# Exploring a minibinder's interface with a helix-turn-helix protein

The target, a DNA-binding helix-turn-helix protein from Selenomonas: MLNIERGEGEVRETKKKTNLLVARVASGKTQRQVAQEAQINERVYQNYEYDENEPRIRTAIRIADALGVKDVRSLWGGNPVRA

The starting design, a 79-residue minibinder: MSKKEAEELLEDFIEFVEELAKKSKSKELRDFFNKVLKNNVKKLKKLLEKGMLEDFVETLEEVRQDIKVIVESSEEEEQ

In silico complex, binder last:
């Protein structure tokens, strides 16, 4: 019964390049540094960076602030496709 | 490792990223690599100035690996 909280089915986005990874590397900050500034555990941050989980809105805002990103939509705005 | 050797590794890293930027056909990728140069080189130079050579090497290895992930994902898209 406790094993049912995973109702997402299959996750195909594990371990891939994300807008968050790109933004962090461009910022020059480490995963630890961003996690500390966003007031979250480093492992939790790592899960966001490889799209294994998504942050709640207040956490997403703190991460964006840590990276100097003005618009959270550039990190988690849905589809990154421009065309 | 000596400070001189670390400075050579930093210069190699700069050339590596500059070459990636020059070869990128996408303006978005070129802008990314230029930001990497600006921000990561500044951090690495600061570590060298403080004599923190072990942290320098660890940081350099980490950013090189991150760049490899980004480049490999981008190359798959360019085929």
């Amino acid at each position: 019964m406790l094993n049912i909280e995973r109702g997402e089915g299959e996750v195909r986005e594990t371990k891939k390049k994300t807008n968050l990874l790109v933004a962090r590397v461009a910022s020059g900050k480490t995963q630890r540094q961003v996690a500390q500034e966003a007031q979250i555990n480093e492992r939790v941050y790592q899960n966001y960076e490889y799209d294994e989980n998504e942050p709640r809105i207040r956490t997403a805002i703190r991460i964006a602030d840590a990276l100097g990103v003005k618009d959270v939509r550039s990190l988690w705005g849905g589809n990154p496709v421009r065309a | 490792m000596s400070k001189k050797e670390a400075e050579e590794l930093l210069e190699d890293f700069i050339e590596f990223v500059e070459e990636l930027a020059k070869k990128s056909k996408s303006k978005e990728l070129r802008d990314f690599f230029n930001k990497v140069l600006k921000n990561n080189v500044k951090k690495l130079k600061k570590l060298l100035e403080k004599g923190m050579l072990e942290d320098f090497v660890e940081t350099l290895e980490e950013v090189r690996q991150d760049i490899k992930v980004i480049v490999e994902s981008s190359e798959e898209e360019e085929q």

The site centers on a target helix bearing L21, V22, R24, V25, A26 and S27. A loop with K15, K16 and K17 lies on one side, and G28, T30 and Q33 on the other. The binder meets this surface with its helices 2 and 3, setting F32, V36 and I70 against the hydrophobic patch around target V25.

All structures here are computer models, and the effects on binding are predicted from them rather than measured. Each variant is made from, and compared with, the best design so far. Substitutions always refer to the binder.

## Helix 2 along the target helix

The first variant is K43Y, in helix 2, where the lysine hydrogen-bonds to target Q33. Once K43Y is in the sequence, predicted affinity is higher. The tyrosine keeps the hydrogen bond and also lies against Q33, so its ring probably adds contact surface that the slender lysine lacks. K43Y is carried forward.

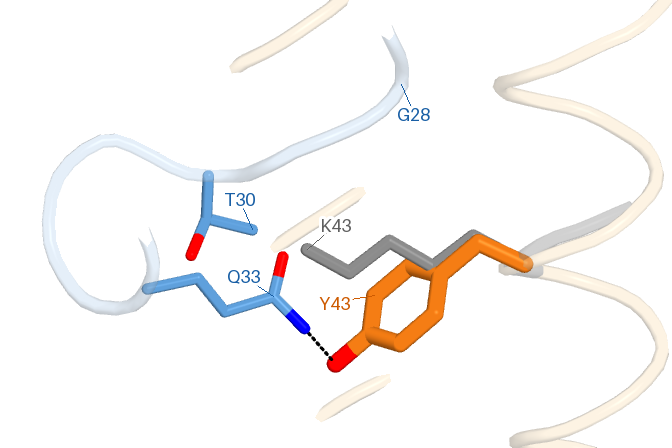
K43Y near target G28, T30 and Q33, with the old binder laid onto the new pose, the old side chain in gray, the new one in orange and target residues in blue. The close-ups each come from a single predicted structure, whose polar contacts are dashed; the text counts only contacts that most of the models share.

N39Q+E77D alters two polar contacts. N39 hydrogen-bonds to the backbone of target A26 and rests against S27, while E77, in helix 3, forms a salt bridge with target K17. This variant is predicted to bind far less strongly. Q39 still meets S27 but loses the hydrogen bond, and D77 gives up the bridge and only grazes target R82. Both swaps preserve the chemical group but change its reach, which suggests that length matters at one or both positions.

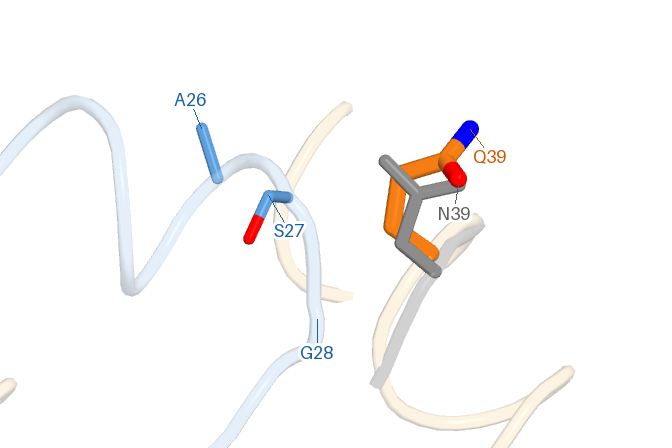
N39Q beside target A26, S27 and G28.

In F32K+Q65N, the phenylalanine being replaced covers target V22, V25 and A26, while Q65, in helix 3, has no lasting contact. The pair yields a binder expected to grip the target far less firmly. Modeling finds no reliable bound arrangement. Putting a charge against a hydrophobic patch is the likelier cause, though Q65N may contribute.

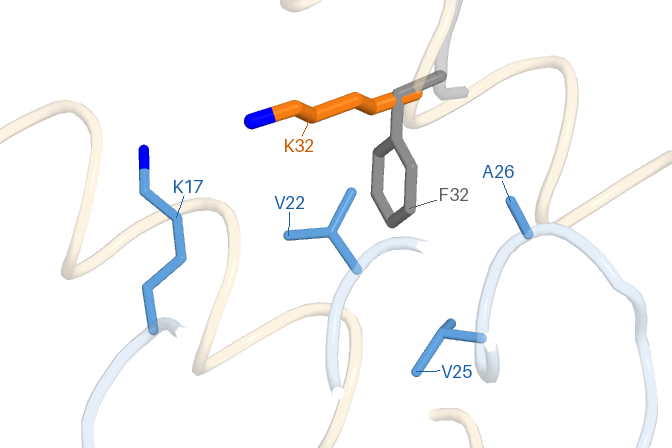
F32K near target K17, V22, V25 and A26, with the variant laid onto the earlier design's pose.

## The lysine loop and the neighboring patch

Q65R+S74F changes the same free glutamine along with S74, which hydrogen-bonds to target K17. With both in the sequence, computed affinity is about unchanged. R65 finds no steady partner, and F74 leans against K17. Contact with the lysine's hydrocarbon stem may make up for the lost hydrogen bond. A tie leaves the best design so far in place.

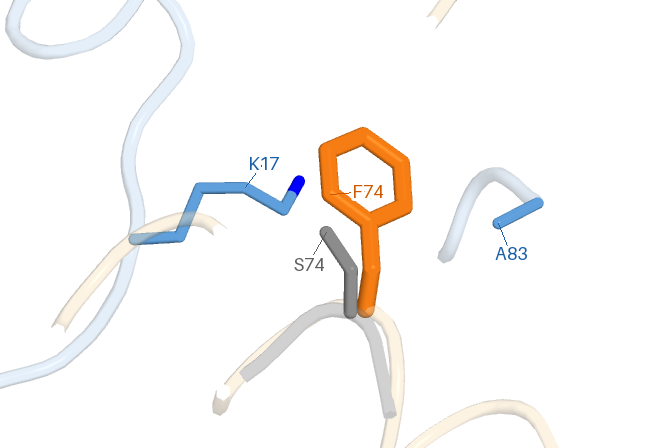
S74F with target K17 and A83.

F32Y+S73W alters the ring over the hydrophobic patch and enlarges S73, which touches target K17 and hydrogen-bonds to its backbone. The variant is predicted to bind much less strongly. The binder sits differently: Y32 retains V25 and A26 but loses V22, while W73 spreads across K17, L21, V22 and V25 without the backbone bond. The tryptophan may be competing for a patch that is already occupied, though the tyrosine's hydroxyl could also be at fault.

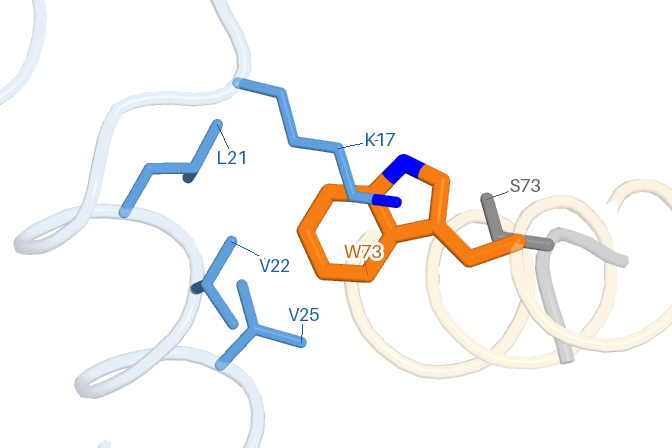
S73W among target K17, L21, V22 and V25, with the old binder laid onto the new pose.

Y43K+E77A replaces the tyrosine lying against target Q33 and the glutamate paired with target K17. It yields a binder modeled to grip far less firmly. K43 keeps only the hydrogen bond to Q33, and A77 has no sustained contact. The first variant already favors tyrosine over lysine here, and losing the salt bridge plausibly adds to the cost.

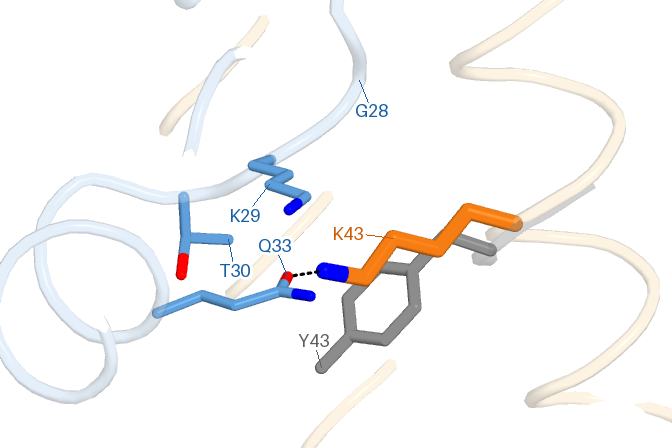
Y43K near target G28, K29, T30 and Q33.

F32I+N40V replaces the phenylalanine on the patch and N40, which hydrogen-bonds to the backbone of target V25. Once these are in, predicted affinity is far lower. I32 reaches only V22, V40 touches G28 instead of bonding to V25, and binder D66 loses contact with L21. Binder E62 gains a salt bridge with R24 and contacts with T30 and Q31, but these apparently cannot offset the weaker hold around V25.

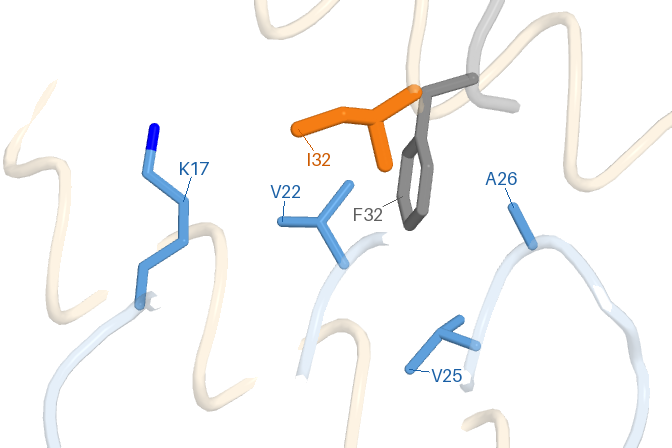
F32I with target K17, V22, V25 and A26.

Q65Y+S74Y puts tyrosines in place of the free Q65 and of S74, the hydrogen-bond partner of target K17. The variant is expected to bind about as strongly. Y65 reaches target K15, while Y74 only brushes K17. Elsewhere, binder E62 gains contact with Q31 and I70 loses it with K17. These peripheral gains and losses may simply cancel.

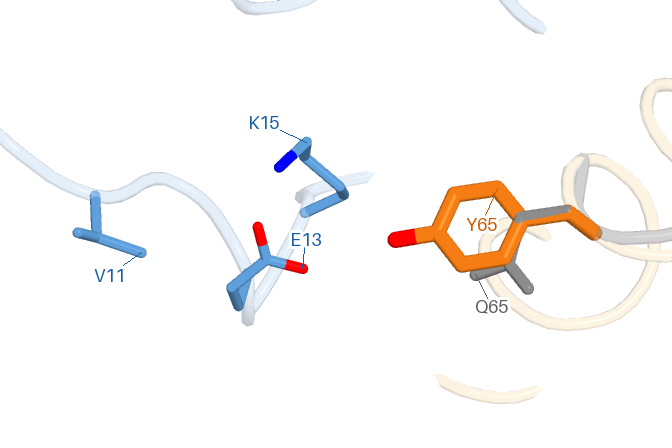
Q65Y near target V11, E13 and K15.

I70M+E77Q involves I70, which nestles among target K17, L21, V22 and V25, and the salt bridge from E77. It yields a binder predicted to grip less firmly. M70 keeps the hydrophobic partners but loses K17, neutral Q77 only skims K17, and binder F32 comes away from V25. Flexible methionine may support the patch less well than branched isoleucine, and the missing charge could matter too. None of these changes is kept.

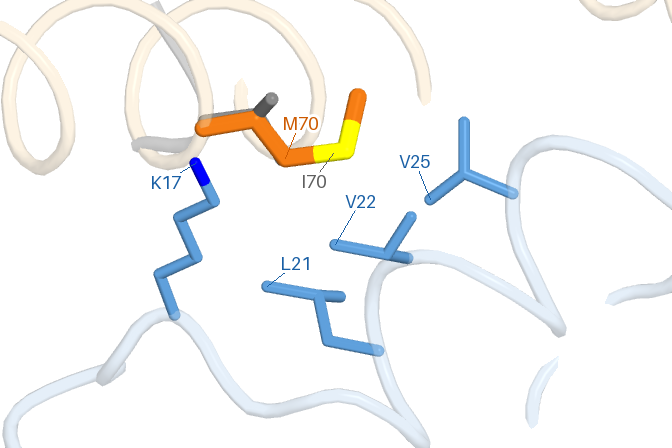
I70M among target K17, L21, V22 and V25.

V36A+S73E shrinks the helix 2 valine that touches target V25 and replaces the serine bonded to the backbone of K17. With this pair in the sequence, computed affinity is higher. A36 still touches V25, while E73 keeps the backbone bond and extends its contact to K16. A long acidic side chain should suit this positively charged loop, although no salt bridge appears and the gain cannot be assigned to either substitution alone. Both join K43Y in the best design so far.

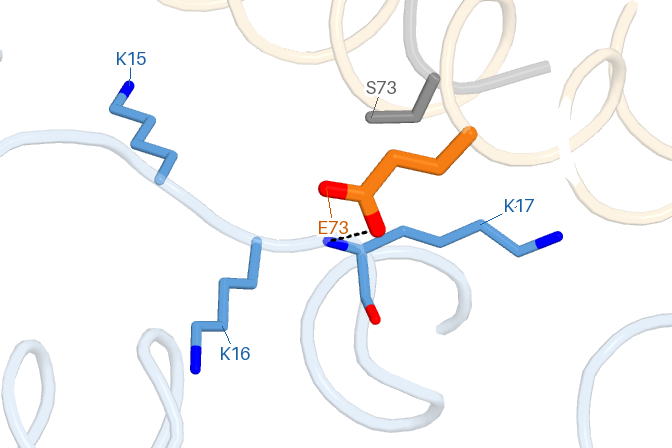
S73E beside target K15, K16 and K17.

## In and around the contact face

F33L+K45R changes two helix 2 residues, neither in steady contact with the target. The variant is predicted to bind more strongly. L33 and R45 make no steady contact either, so the interface does not explain the gain; an effect on the binder's own fold is one possibility. Both substitutions are carried forward.

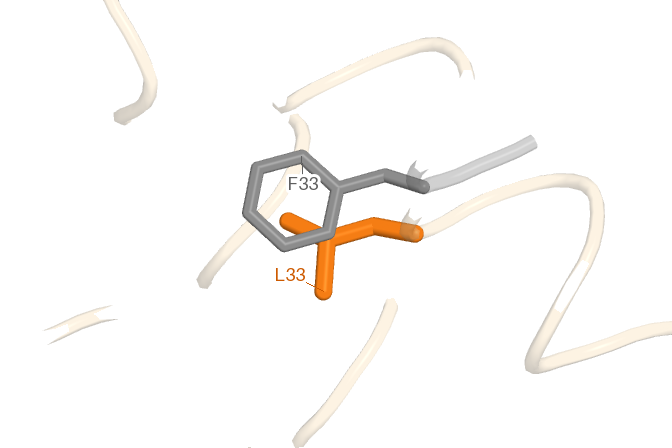
F33L, with no target residue close enough to be drawn.

A36G removes the methyl group that touches target V25. It yields a binder expected to grip just about as firmly. G36 makes only faint contact with V25 and A26, which suggests that this position need not supply much surface. Alanine stays.

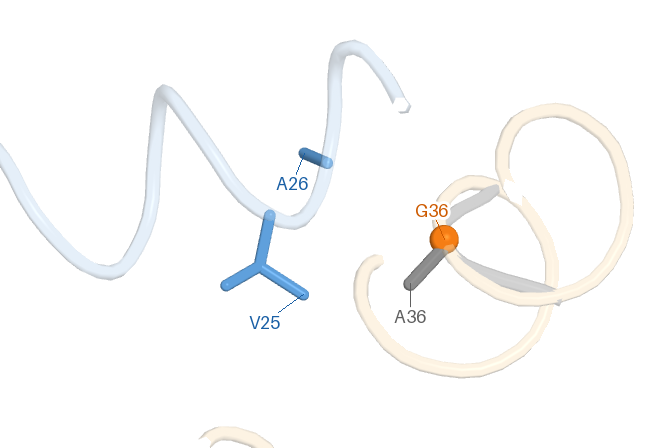
A36G opposite target V25 and A26.

T59A+S74H changes two helix 3 residues: T59, which grazes target T30, and S74, bonded to K17. Once both are in, predicted affinity is essentially unchanged. A59 still grazes T30, and H74 lightly touches K17 and A83. Binder N40 gains contact with G28, and E62 bonds to R24 and the Q31 backbone. As with phenylalanine and tyrosine at 74, the serine's hydrogen bond seems replaceable, at least alongside other changes. The variant is not adopted.

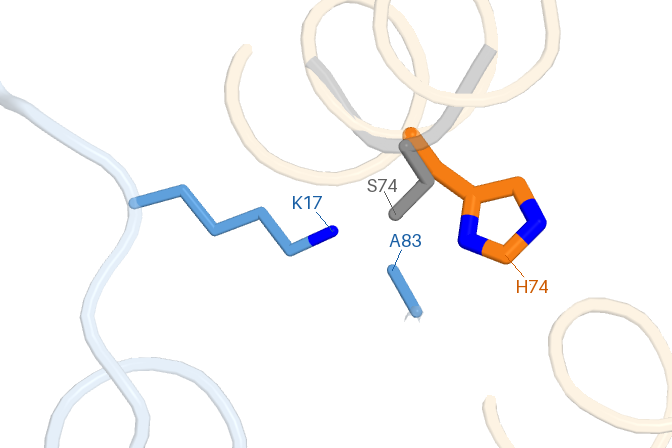
S74H near target K17 and A83.

## Contacts around V25 and K17

N40L+D66L puts leucines at two polar positions. N40 bonds to the backbone of target V25, while D66, in helix 3, now forms salt bridges with K15 and R24 and touches L21 and V25. The variant is predicted to bind far less strongly, and no dependable complex emerges. Leucine can supply neither the hydrogen bond nor the charge, so it may leave polar target groups covered without partners.

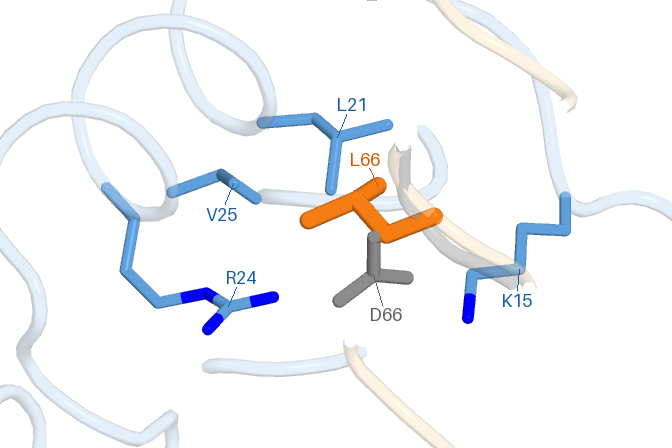
D66L near target K15, L21, R24 and V25, with the variant laid onto the earlier design's pose.

A36K+I67L replaces the alanine against target V25 and a helix 3 isoleucine that just reaches the same residue. It yields a binder expected to grip much less firmly. The model cannot place it on the target with confidence. Valine, alanine and glycine all fit at 36, so a long, charged lysine probably crowds the patch, though I67L may share the blame.

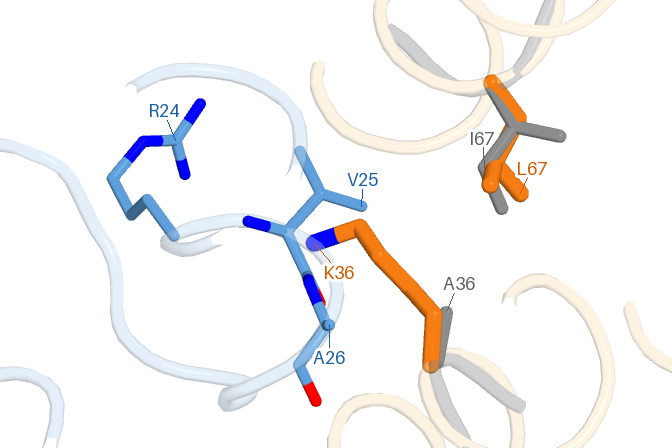
A36K+I67L near target R24, V25 and A26, with the variant laid onto the earlier design's pose.

N40V now comes alone, replacing the asparagine bonded to the backbone of target V25. With it in the sequence, computed affinity is lower. V40 only brushes V25 and G28, and target T30 trades contact with binder Y43 for contact with T59. This isolates a preference for asparagine, probably for its hydrogen bond, and suggests that N40V accounts for part of the loss in F32I+N40V.

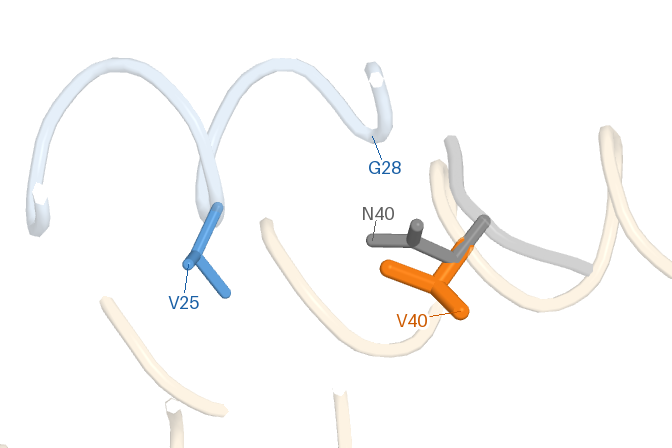
N40V beside target V25 and G28.

K35Y+E73D changes K35, which rests on target A26 from helix 2, and E73, which lies along K16 and K17. The variant is predicted to bind less strongly. Y35 keeps the A26 contact and binder T59 gains one with T30. D73 holds the K17 backbone bond but, like the original serine, falls short of K16. Reach may therefore matter more than charge alone, although the effect of K35Y is not separated out. Neither is kept.

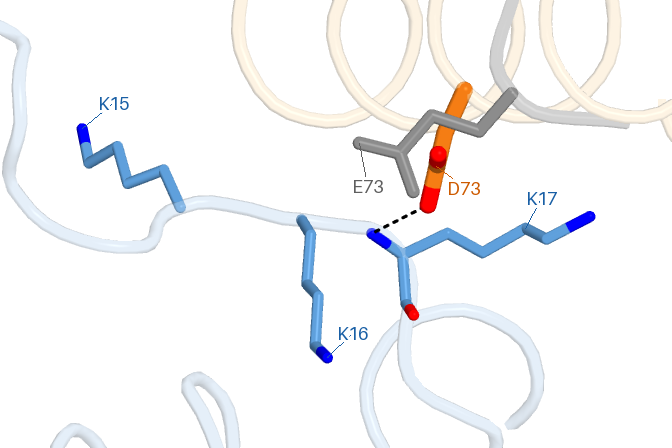
E73D beside target K15, K16 and K17.

## What this target wants

The best design overall carries F33L+V36A+K43Y+K45R+S73E. It is predicted to bind far better than the starting design, with a confidently modeled interface.

Its sequence: MSKKEAEELLEDFIEFVEELAKKSKSKELRDFLNKALKNNVKYLRKLLEKGMLEDFVETLEEVRQDIKVIVEESEEEEQ

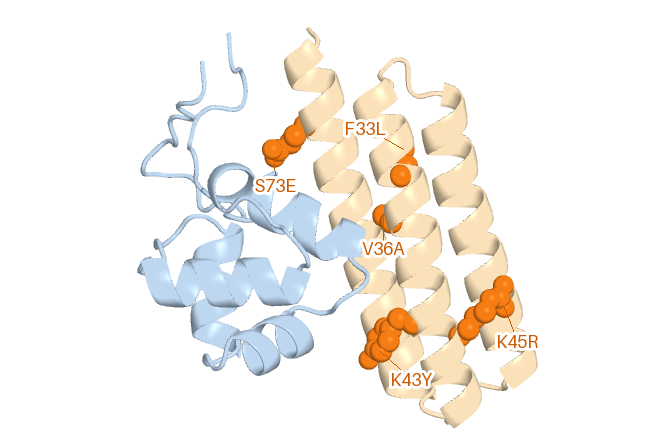
The final complex, with the target in pale blue, the binder in pale orange and the side chains that differ from the start as orange spheres.

The predictions favor hydrophobic cover for target L21, V22, V25 and A26, supplied by binder F32 and I70, with a small residue at 36. Beside that patch, they favor asparagines at 39 and 40, which bond to the backbone of A26 and V25. Tyrosine is preferred at 43, where in the final model it rests against T30 and Q33.

Toward the target's basic residues, the predictions favor acidic side chains: D66 for K15 and R24, E73 along K16 and K17, and E77 for K17. Positions 59, 65 and 74 appear tolerant, and the benefit of L33 with R45 remains unexplained.

The changes to avoid are charge against the hydrophobic patch, tryptophan at 73, hydrophobic replacements for N40 or D66, and shortening or neutralizing the glutamates facing the lysine loop. Most of these cautions come from paired substitutions, so the evidence is most direct for tyrosine at 43 and asparagine at 40.